# Mutating a nanobody against a molybdopterin-guanine dinucleotide biosynthesis protein

The starting design was a 124-residue nanobody (VHH) directed at a molybdopterin-guanine dinucleotide biosynthesis protein from Propionibacteriaceae. Every structure and every verdict on binding here was predicted by computer, and none was measured.

Target sequence, possibly a single domain of the protein: MPHEDSPEKLARMHTWLDLVATEAGVEPEALAANQDALLDLISTVAHGPSRPGAPLTAFLVGVAVGRGADAADLIGRVDRLAAQTPS

Starting nanobody: QVQLQESGGGLVQAGGSLKLSCTASGLTFKYFSMGWFRQIARKKREFVASISSYGGTTNYLDSVKGRFIISRDDAKNTLYLQMNSLKPEDTAVYYCAAAALYGVTKKAERYNYWGQGTQVTVSS

The predicted pose of the binder on its target:
Amino acid sequence: MPHEDSPEKLARMHTWLDLVATEAGVEPEALAANQDALLDLISTVAHGPSRPGAPLTAFLVGVAVGRGADAADLIGRVDRLAAQTPS
Amino acid sequence: QVQLQESGGGLVQAGGSLKLSCTASGLTFKYFSMGWFRQIARKKREFVASISSYGGTTNYLDSVKGRFIISRDDAKNTLYLQMNSLKPEDTAVYYCAAAALYGVTKKAERYNYWGQGTQVTVSS
Repeated sequence: MPHEDSPEKLARMHTWLDLVATEAGVEPEALAANQDALLDLISTVAHGPSRPGAPLTAFLVGVAVGRGADAADLIGRVDRLAAQTPS
Repeated sequence: QVQLQESGGGLVQAGGSLKLSCTASGLTFKYFSMGWFRQIARKKREFVASISSYGGTTNYLDSVKGRFIISRDDAKNTLYLQMNSLKPEDTAVYYCAAAALYGVTKKAERYNYWGQGTQVTVSS
């Protein structure tokens, strides 16, 4: 790992995500509750089945959650699928 | 240069209360989720409580839920932990930590910055 990222750099992700949530008309509560699990899922997918598939996996999860899937349950299921599917 | 400074620790009898504070400098406080961890001598650092950026969501270690209350005052760059109904098992060094996340996390490795700790001792 390079040197510790600056506080300004780290804060920019938060500022960016606030702008995205506003633009998309979504409530930030879903992100606040699920961010850690999503970051884990992305890491699992990227280091196992597919690095380029990781952000696309997050998108598919988001589509399903928007259609009524429970976010925590789905993220858990996809994470287990990814762990069973090494590169 | 980020600094997190805890205060408010001390010696208290079982059943008593303490309020810990953590003052942050060198970061834009409202953009960080914050947490409290504790370390009992010779053991791993244990998650205690966390609060999301802007303060909308909290999470607690099961054994402290209902007794401890995490809160933040973004205008003062300060994180708090109100500790009620204290037990001897709560004796530990308590650490403040900051993560550049929107949401809460129990995972110590998500936290980018740590304070020096404040001792809480609960006598039986």

Numbering runs sequentially along each chain and follows no antibody scheme.

The nanobody sat on a mostly helical surface, with CDR3 supplying most of the contacts. At one end, binder Val2, Ala100, Asn112 and Tyr113 gathered around target Pro7 and Leu10. In the middle, binder Tyr31, Ser53 and Tyr102 met target His14, while the CDR3 backbone hydrogen-bonded to target Gln35. At the other end, binder Lys107 and Arg110 formed salt bridges with target Asp36 and Asp40.

A script chose the mutations. Each mutant was built on, and compared with, the best design so far, called the template.

## 1. Tyr31→Pro

Tyr31→Pro, in CDR1, was computed to be unfavorable. The tyrosine had rested against target Ala11 and His14, whereas the mutant could not be placed reliably on the target. Proline removes the aromatic surface and restricts the backbone, and either change could have been responsible.

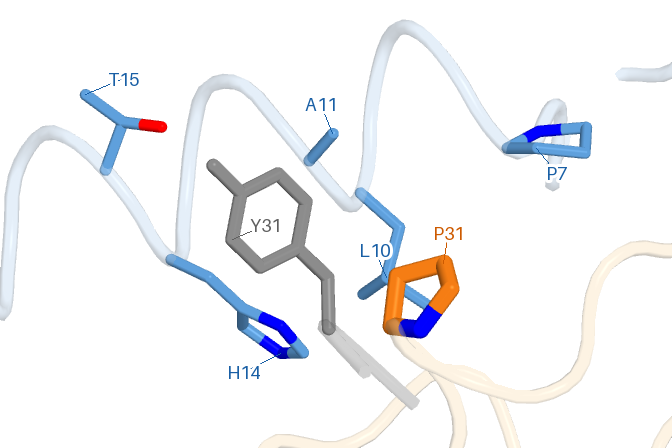
Tyr31→Pro near target Ala11, His14 and Thr15, with the old side chain in gray, the new one in orange and target residues in blue. The close-ups each come from a single predicted structure, whose polar contacts are dashed; a bond that most other predictions lack is treated as absent in the text.

## 2. Phe32→Ser

The neighboring CDR1 mutation, Phe32→Ser, was expected to hurt. Phenylalanine had only grazed target Pro7 and Ala11, yet serine left the binding mode uncertain. Such light contacts hardly explained the result, although the ring may have supported the shape of the loop.

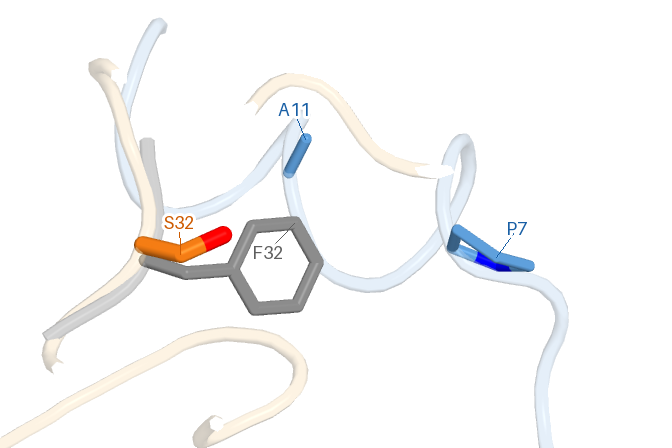
Phe32→Ser beside target Pro7 and Ala11, with the mutant overlaid on the template's pose.

## 3. Tyr102→Leu

In CDR3, Tyr102→Leu was computed to be unfavorable. The tyrosine had lain among target His14, Pro28, Leu31 and Ala32, with its backbone hydrogen-bonded to Gln35. No dependable complex emerged with leucine, which is hydrophobic but probably too short to cover the same surface.

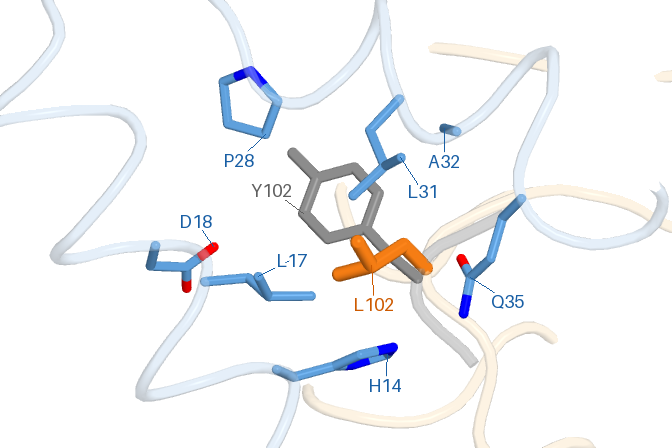
Tyr102→Leu among target His14, Pro28, Leu31, Ala32 and Gln35.

## 4. Leu101→Gly

Leu101→Gly, in CDR3, was expected to help, and this mutant became the template. Leucine had leaned on target Gln35, while glycine only brushed Met13, His14 and Gln35. New contacts appeared elsewhere: binder Tyr31 reached target Thr15, and binder Ser52 and Thr57 met target Ala32. Removing the side chain may have let the other loops settle closer to the helices.

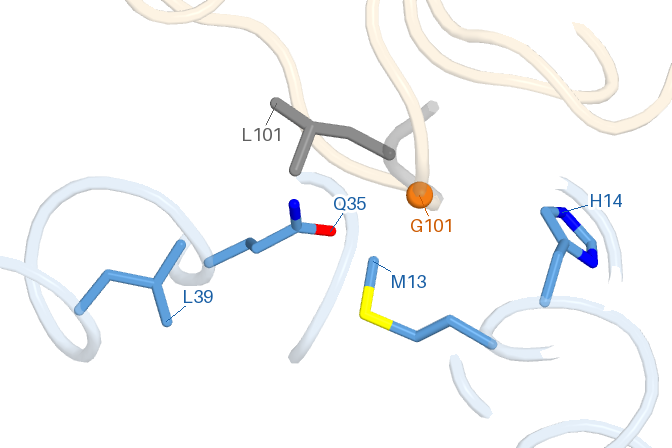
Leu101→Gly facing target Met13, His14, Gln35 and Leu39.

## 5. Ala100→Pro

Ala100→Pro, also in CDR3, was computed to be favorable and joined Gly101 in the template. Proline kept both the packing against target Leu10 and the backbone hydrogen bond to Gln35, and binder Phe32 gained contact with target Ala11. Since position 100 had the same partners as before, the benefit may have come from stiffening the loop in a suitable shape.

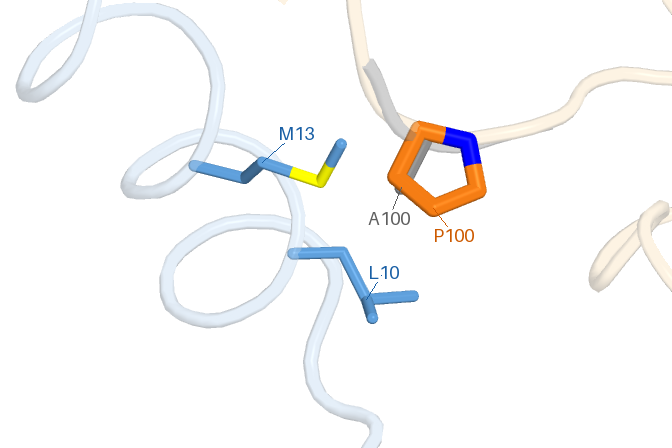
Ala100→Pro next to target Leu10 and Met13.

## 6. Ser53→Asn

The CDR2 mutation Ser53→Asn was expected to hurt badly. Serine had hydrogen-bonded to target His14, and the mutant had no well-defined position on the target. Asparagine can also form hydrogen bonds, but its larger amide probably did not suit the spacing of the short hydroxyl.

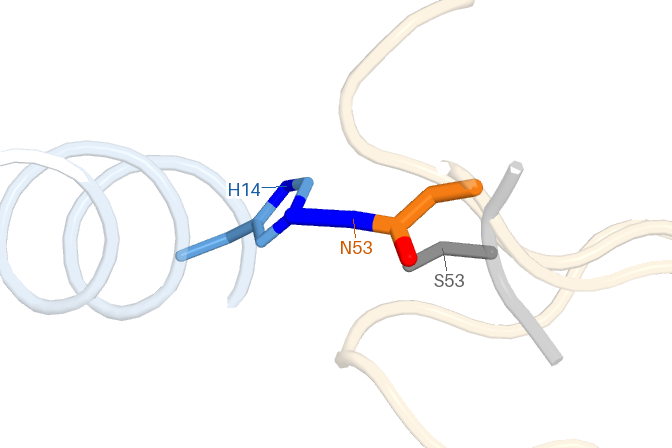
Ser53→Asn beside target His14.

## 7. Ser53→Lys

Ser53→Lys was computed to be strongly unfavorable. With the hydroxyl that had bonded to target His14 gone, the prediction gave no trustworthy complex. A long, positively charged chain was presumably a poor substitute for a compact, neutral partner to the histidine.

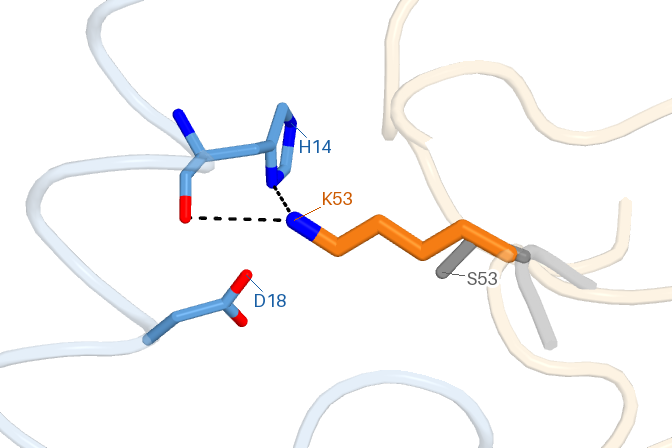
Ser53→Lys with target His14 and Asp18.

## 8. Arg110→Phe

Arg110→Phe, in CDR3, was expected to hurt severely. Arginine had paired with target Asp36 and Asp40 and lain against Leu39, but the mutant's placement was uncertain. Phenylalanine could in principle pack against leucine, yet it offers no charge to the aspartates, so the lost salt bridges were the likely cost.

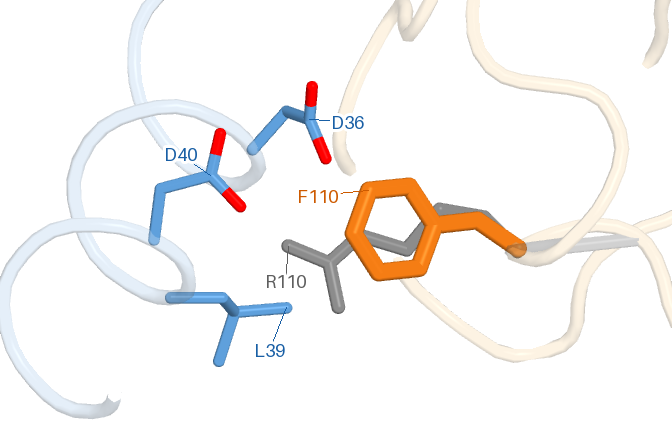
Arg110→Phe near target Asp36, Leu39 and Asp40, with the mutant superimposed on the template's pose.

## 9. Gly101→Asp

Gly101→Asp was computed to be highly unfavorable. Glycine had sat lightly against target Met13, His14 and Gln35, and aspartate yielded no convincing arrangement. Leucine had been accommodated here in the starting design, so size alone seemed an incomplete explanation. Burying a negative charge, not far from target Asp36, may have added to the penalty.

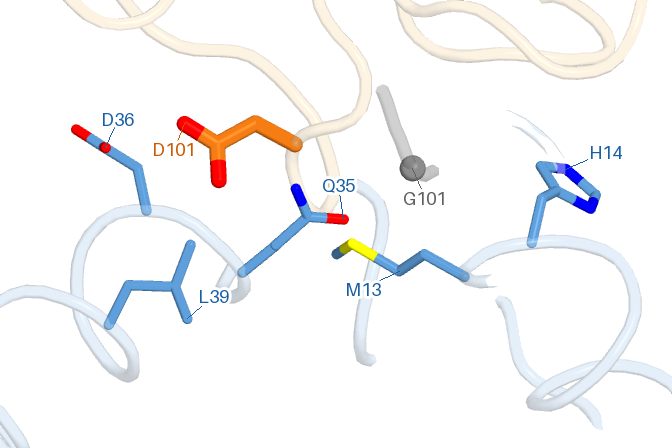
Gly101→Asp overlaid on the template's pose, near target Met13, His14, Gln35 and Asp36.

## 10. Tyr102→Asn

Tyr102→Asn was expected to hurt a great deal. In this template, the tyrosine touched target His14, Leu17, Pro28 and Leu31 and hydrogen-bonded to both the side chain and backbone of Asp18. The mutant could not be positioned with confidence. Asparagine probably lacked both the nonpolar surface to fill this site and the length to reach Asp18.

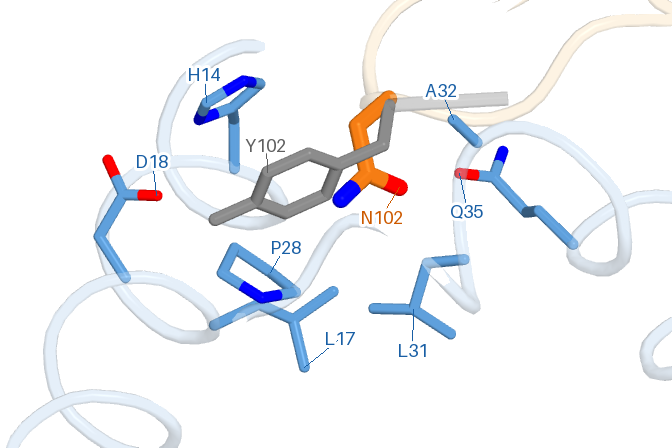
Tyr102→Asn superimposed on the template's pose, among target His14, Leu17, Asp18, Pro28 and Leu31.

## 11. Ser53→Tyr

Back in CDR2, Ser53→Tyr was computed to be very unfavorable. Replacing the serine that bonded to target His14 again left no reliable complex, even though tyrosine also carries a hydroxyl. Asparagine, lysine and tyrosine differ in chemistry but are all larger than serine, which suggested a tight limit on space.

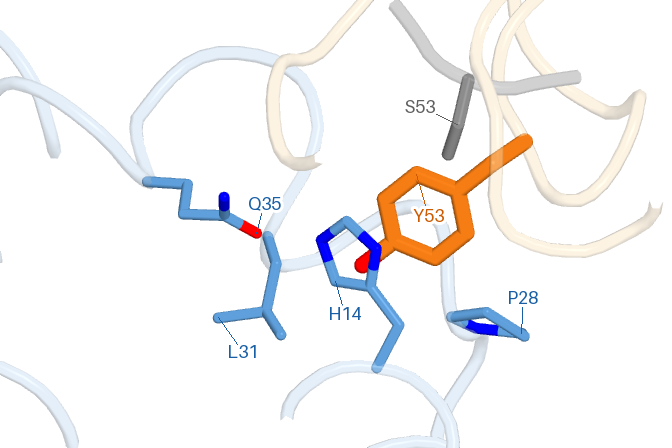
Ser53→Tyr near target His14, Pro28, Leu31 and Gln35.

## 12. Leu27→Phe + Tyr54→Asn + Tyr113→Phe

Together, Leu27→Phe + Tyr54→Asn + Tyr113→Phe were expected to help, and all three were carried into the template. In CDR1, Phe27 only skimmed target Pro7, as leucine had. In CDR2, Tyr54 had rested on target His14, whereas Asn54 lightly touched Glu29 and Ala32. In CDR3, Phe113 kept the packing against target Pro7 and Leu10 but lost the tyrosine's hydrogen bond to the Asp5 backbone. These contacts did not account for the gain, and no mutation could be credited separately.

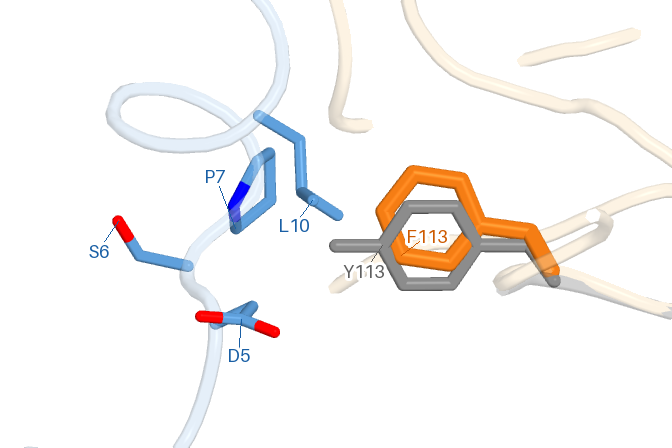
Tyr113→Phe beside target Asp5, Ser6, Pro7 and Leu10.

## 13. Phe32→Ile + Ser52→Pro + Arg110→Tyr

The combination Phe32→Ile + Ser52→Pro + Arg110→Tyr was computed to be strongly unfavorable. Binder Phe32 had contacted target Leu10 and Ala11, binder Ser52 had met target Ala32, and binder Arg110 had formed salt bridges with target Asp36 and Asp40. No clear binding mode remained. Losing the arginine's charge was a plausible cause, given Arg110→Phe, but the CDR1 and CDR2 changes could also have contributed.

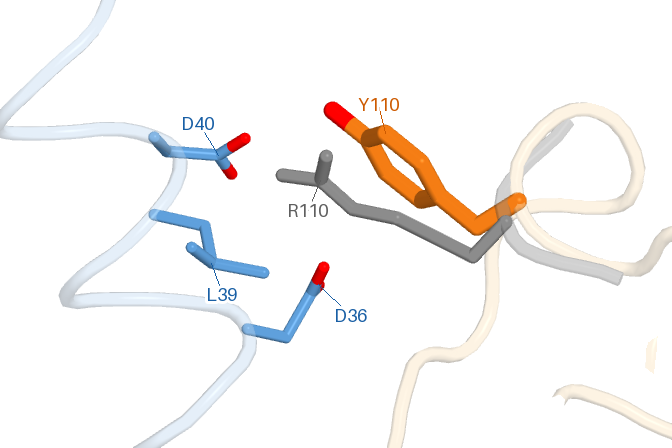
Arg110→Tyr near target Asp36, Leu39 and Asp40, with the mutant overlaid on the template's pose.

## 14. Val104→Tyr

Val104→Tyr, in CDR3, was expected to hurt. Valine had shared a main-chain hydrogen bond with the backbone of target Ala32, while tyrosine made only glancing contact with Ala32, Ala33 and Asp36. The larger residue may have shifted the loop out of bonding position. A new hydrogen bond from binder Asn54 to target Glu29 apparently did not compensate.

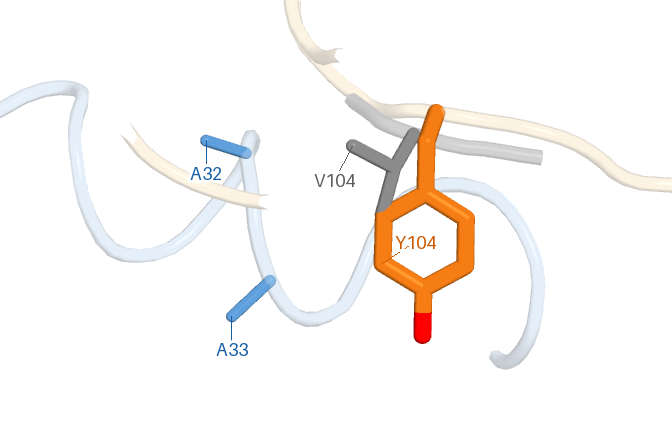
Val104→Tyr next to target Ala32 and Ala33.

## 15. Pro100→Arg

Pro100→Arg was computed to be highly unfavorable. Proline had sat against target Leu10 with its backbone bonded to Gln35, and arginine left the complex poorly defined. Alanine and proline had both fitted here, so the site probably suited a compact nonpolar residue and could not house a long, charged one.

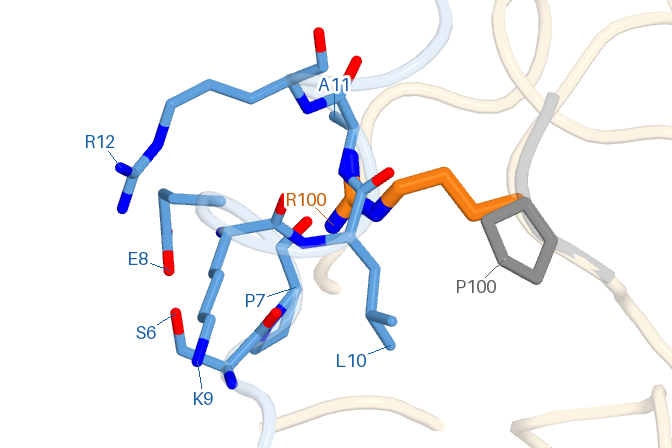
Pro100→Arg overlaid on the template's pose, beside the target stretch from Ser6 to Arg12.

## 16. Tyr102→Leu

Tyr102→Leu, now made on the updated template, was again expected to hurt. This time the complex could be interpreted. Leucine retained contact with target His14, Leu17 and Leu31 and the backbone bond to Gln35, but lost Pro28 and the hydrogen bonds to Asp18.

Elsewhere, binder Ser52 left target Ala32, while binder Phe27 settled against target Pro7 and the backbone of binder Tyr31 bonded to target His14. The net loss suggested that tyrosine's reach and hydroxyl mattered beyond simple hydrophobic filling.

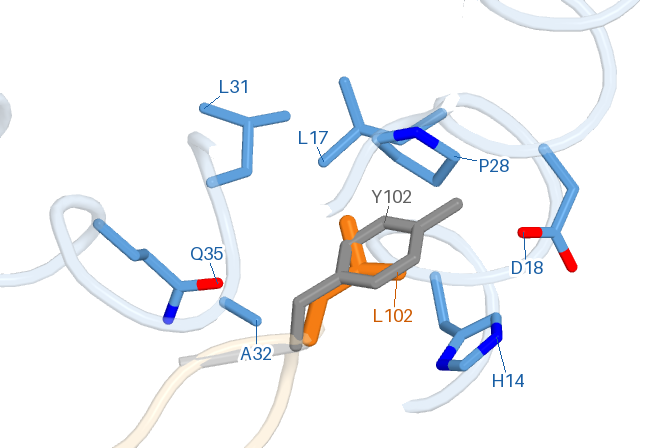
Tyr102→Leu among target His14, Leu17, Asp18, Pro28 and Leu31.

## 17. Asn112→Trp

In CDR3, Asn112→Trp was computed to be very unfavorable. Tryptophan kept the asparagine's contact with target Leu10 and added Asp5, and binder Phe27 gained packing against target Pro7. The contacts therefore did not explain the large drop. Touching more of the target was no guarantee of a better prediction.

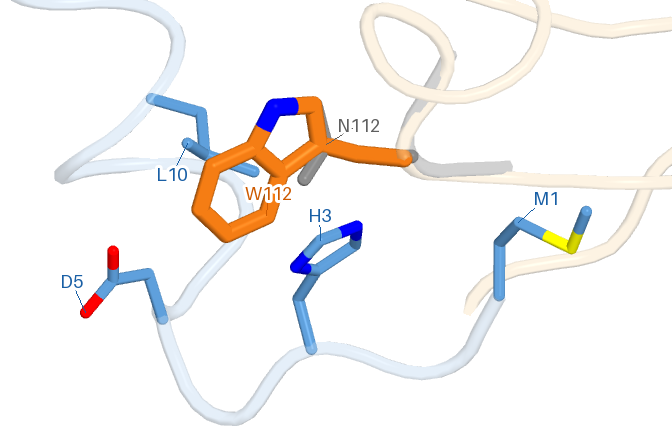
Asn112→Trp near target Met1, His3, Asp5 and Leu10.

## The final design

The best design was mutant 12, which differed from the start by Leu27→Phe + Tyr54→Asn + Ala100→Pro + Leu101→Gly + Tyr113→Phe. It was computed to be far more favorable than the starting nanobody, and its interface was predicted with confidence.

Final nanobody: QVQLQESGGGLVQAGGSLKLSCTASGFTFKYFSMGWFRQIARKKREFVASISSNGGTTNYLDSVKGRFIISRDDAKNTLYLQMNSLKPEDTAVYYCAAAPGYGVTKKAERYNFWGQGTQVTVSS

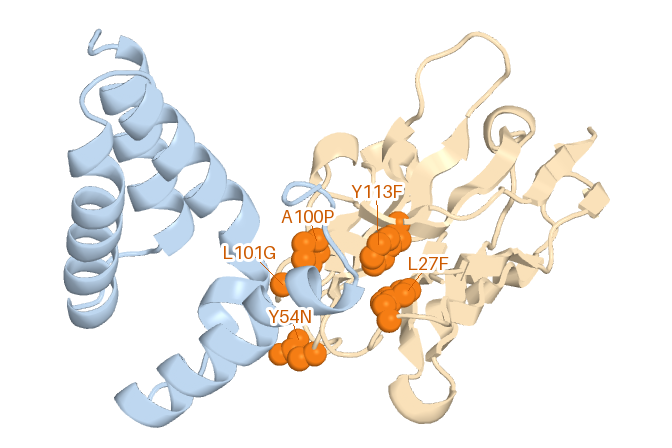
The whole final complex, with the target in pale blue, the binder in pale orange and the side chains that differ from the start as orange spheres.

## What this target wants from a binder

The predictions favored a CDR3 whose backbone lay close to the target, hydrogen-bonding to Gln35 and Ala32. Proline at binder position 100 and glycine at 101 were each beneficial as single mutations. Tyrosine was preferred at 102, where it combined packing against target His14, Leu17, Pro28 and Leu31 with hydrogen bonds to Asp18.

Around that center, the models favored a small serine at binder position 53 facing target His14, and a positively charged arginine at 110 facing target Asp36 and Asp40. Aromatic residues at binder positions 31, 32 and 113 covered the target helix from Pro7 to Thr15, although Phe113, Phe27 and Asn54 were supported only as a group.

The predictions argued against enlarging binder Ser53, putting arginine at 100 or aspartate at 101, shortening Tyr102 and removing the charge at 110. They also disfavored proline at 31, serine at 32 and bulky aromatic replacements at 104 or 112.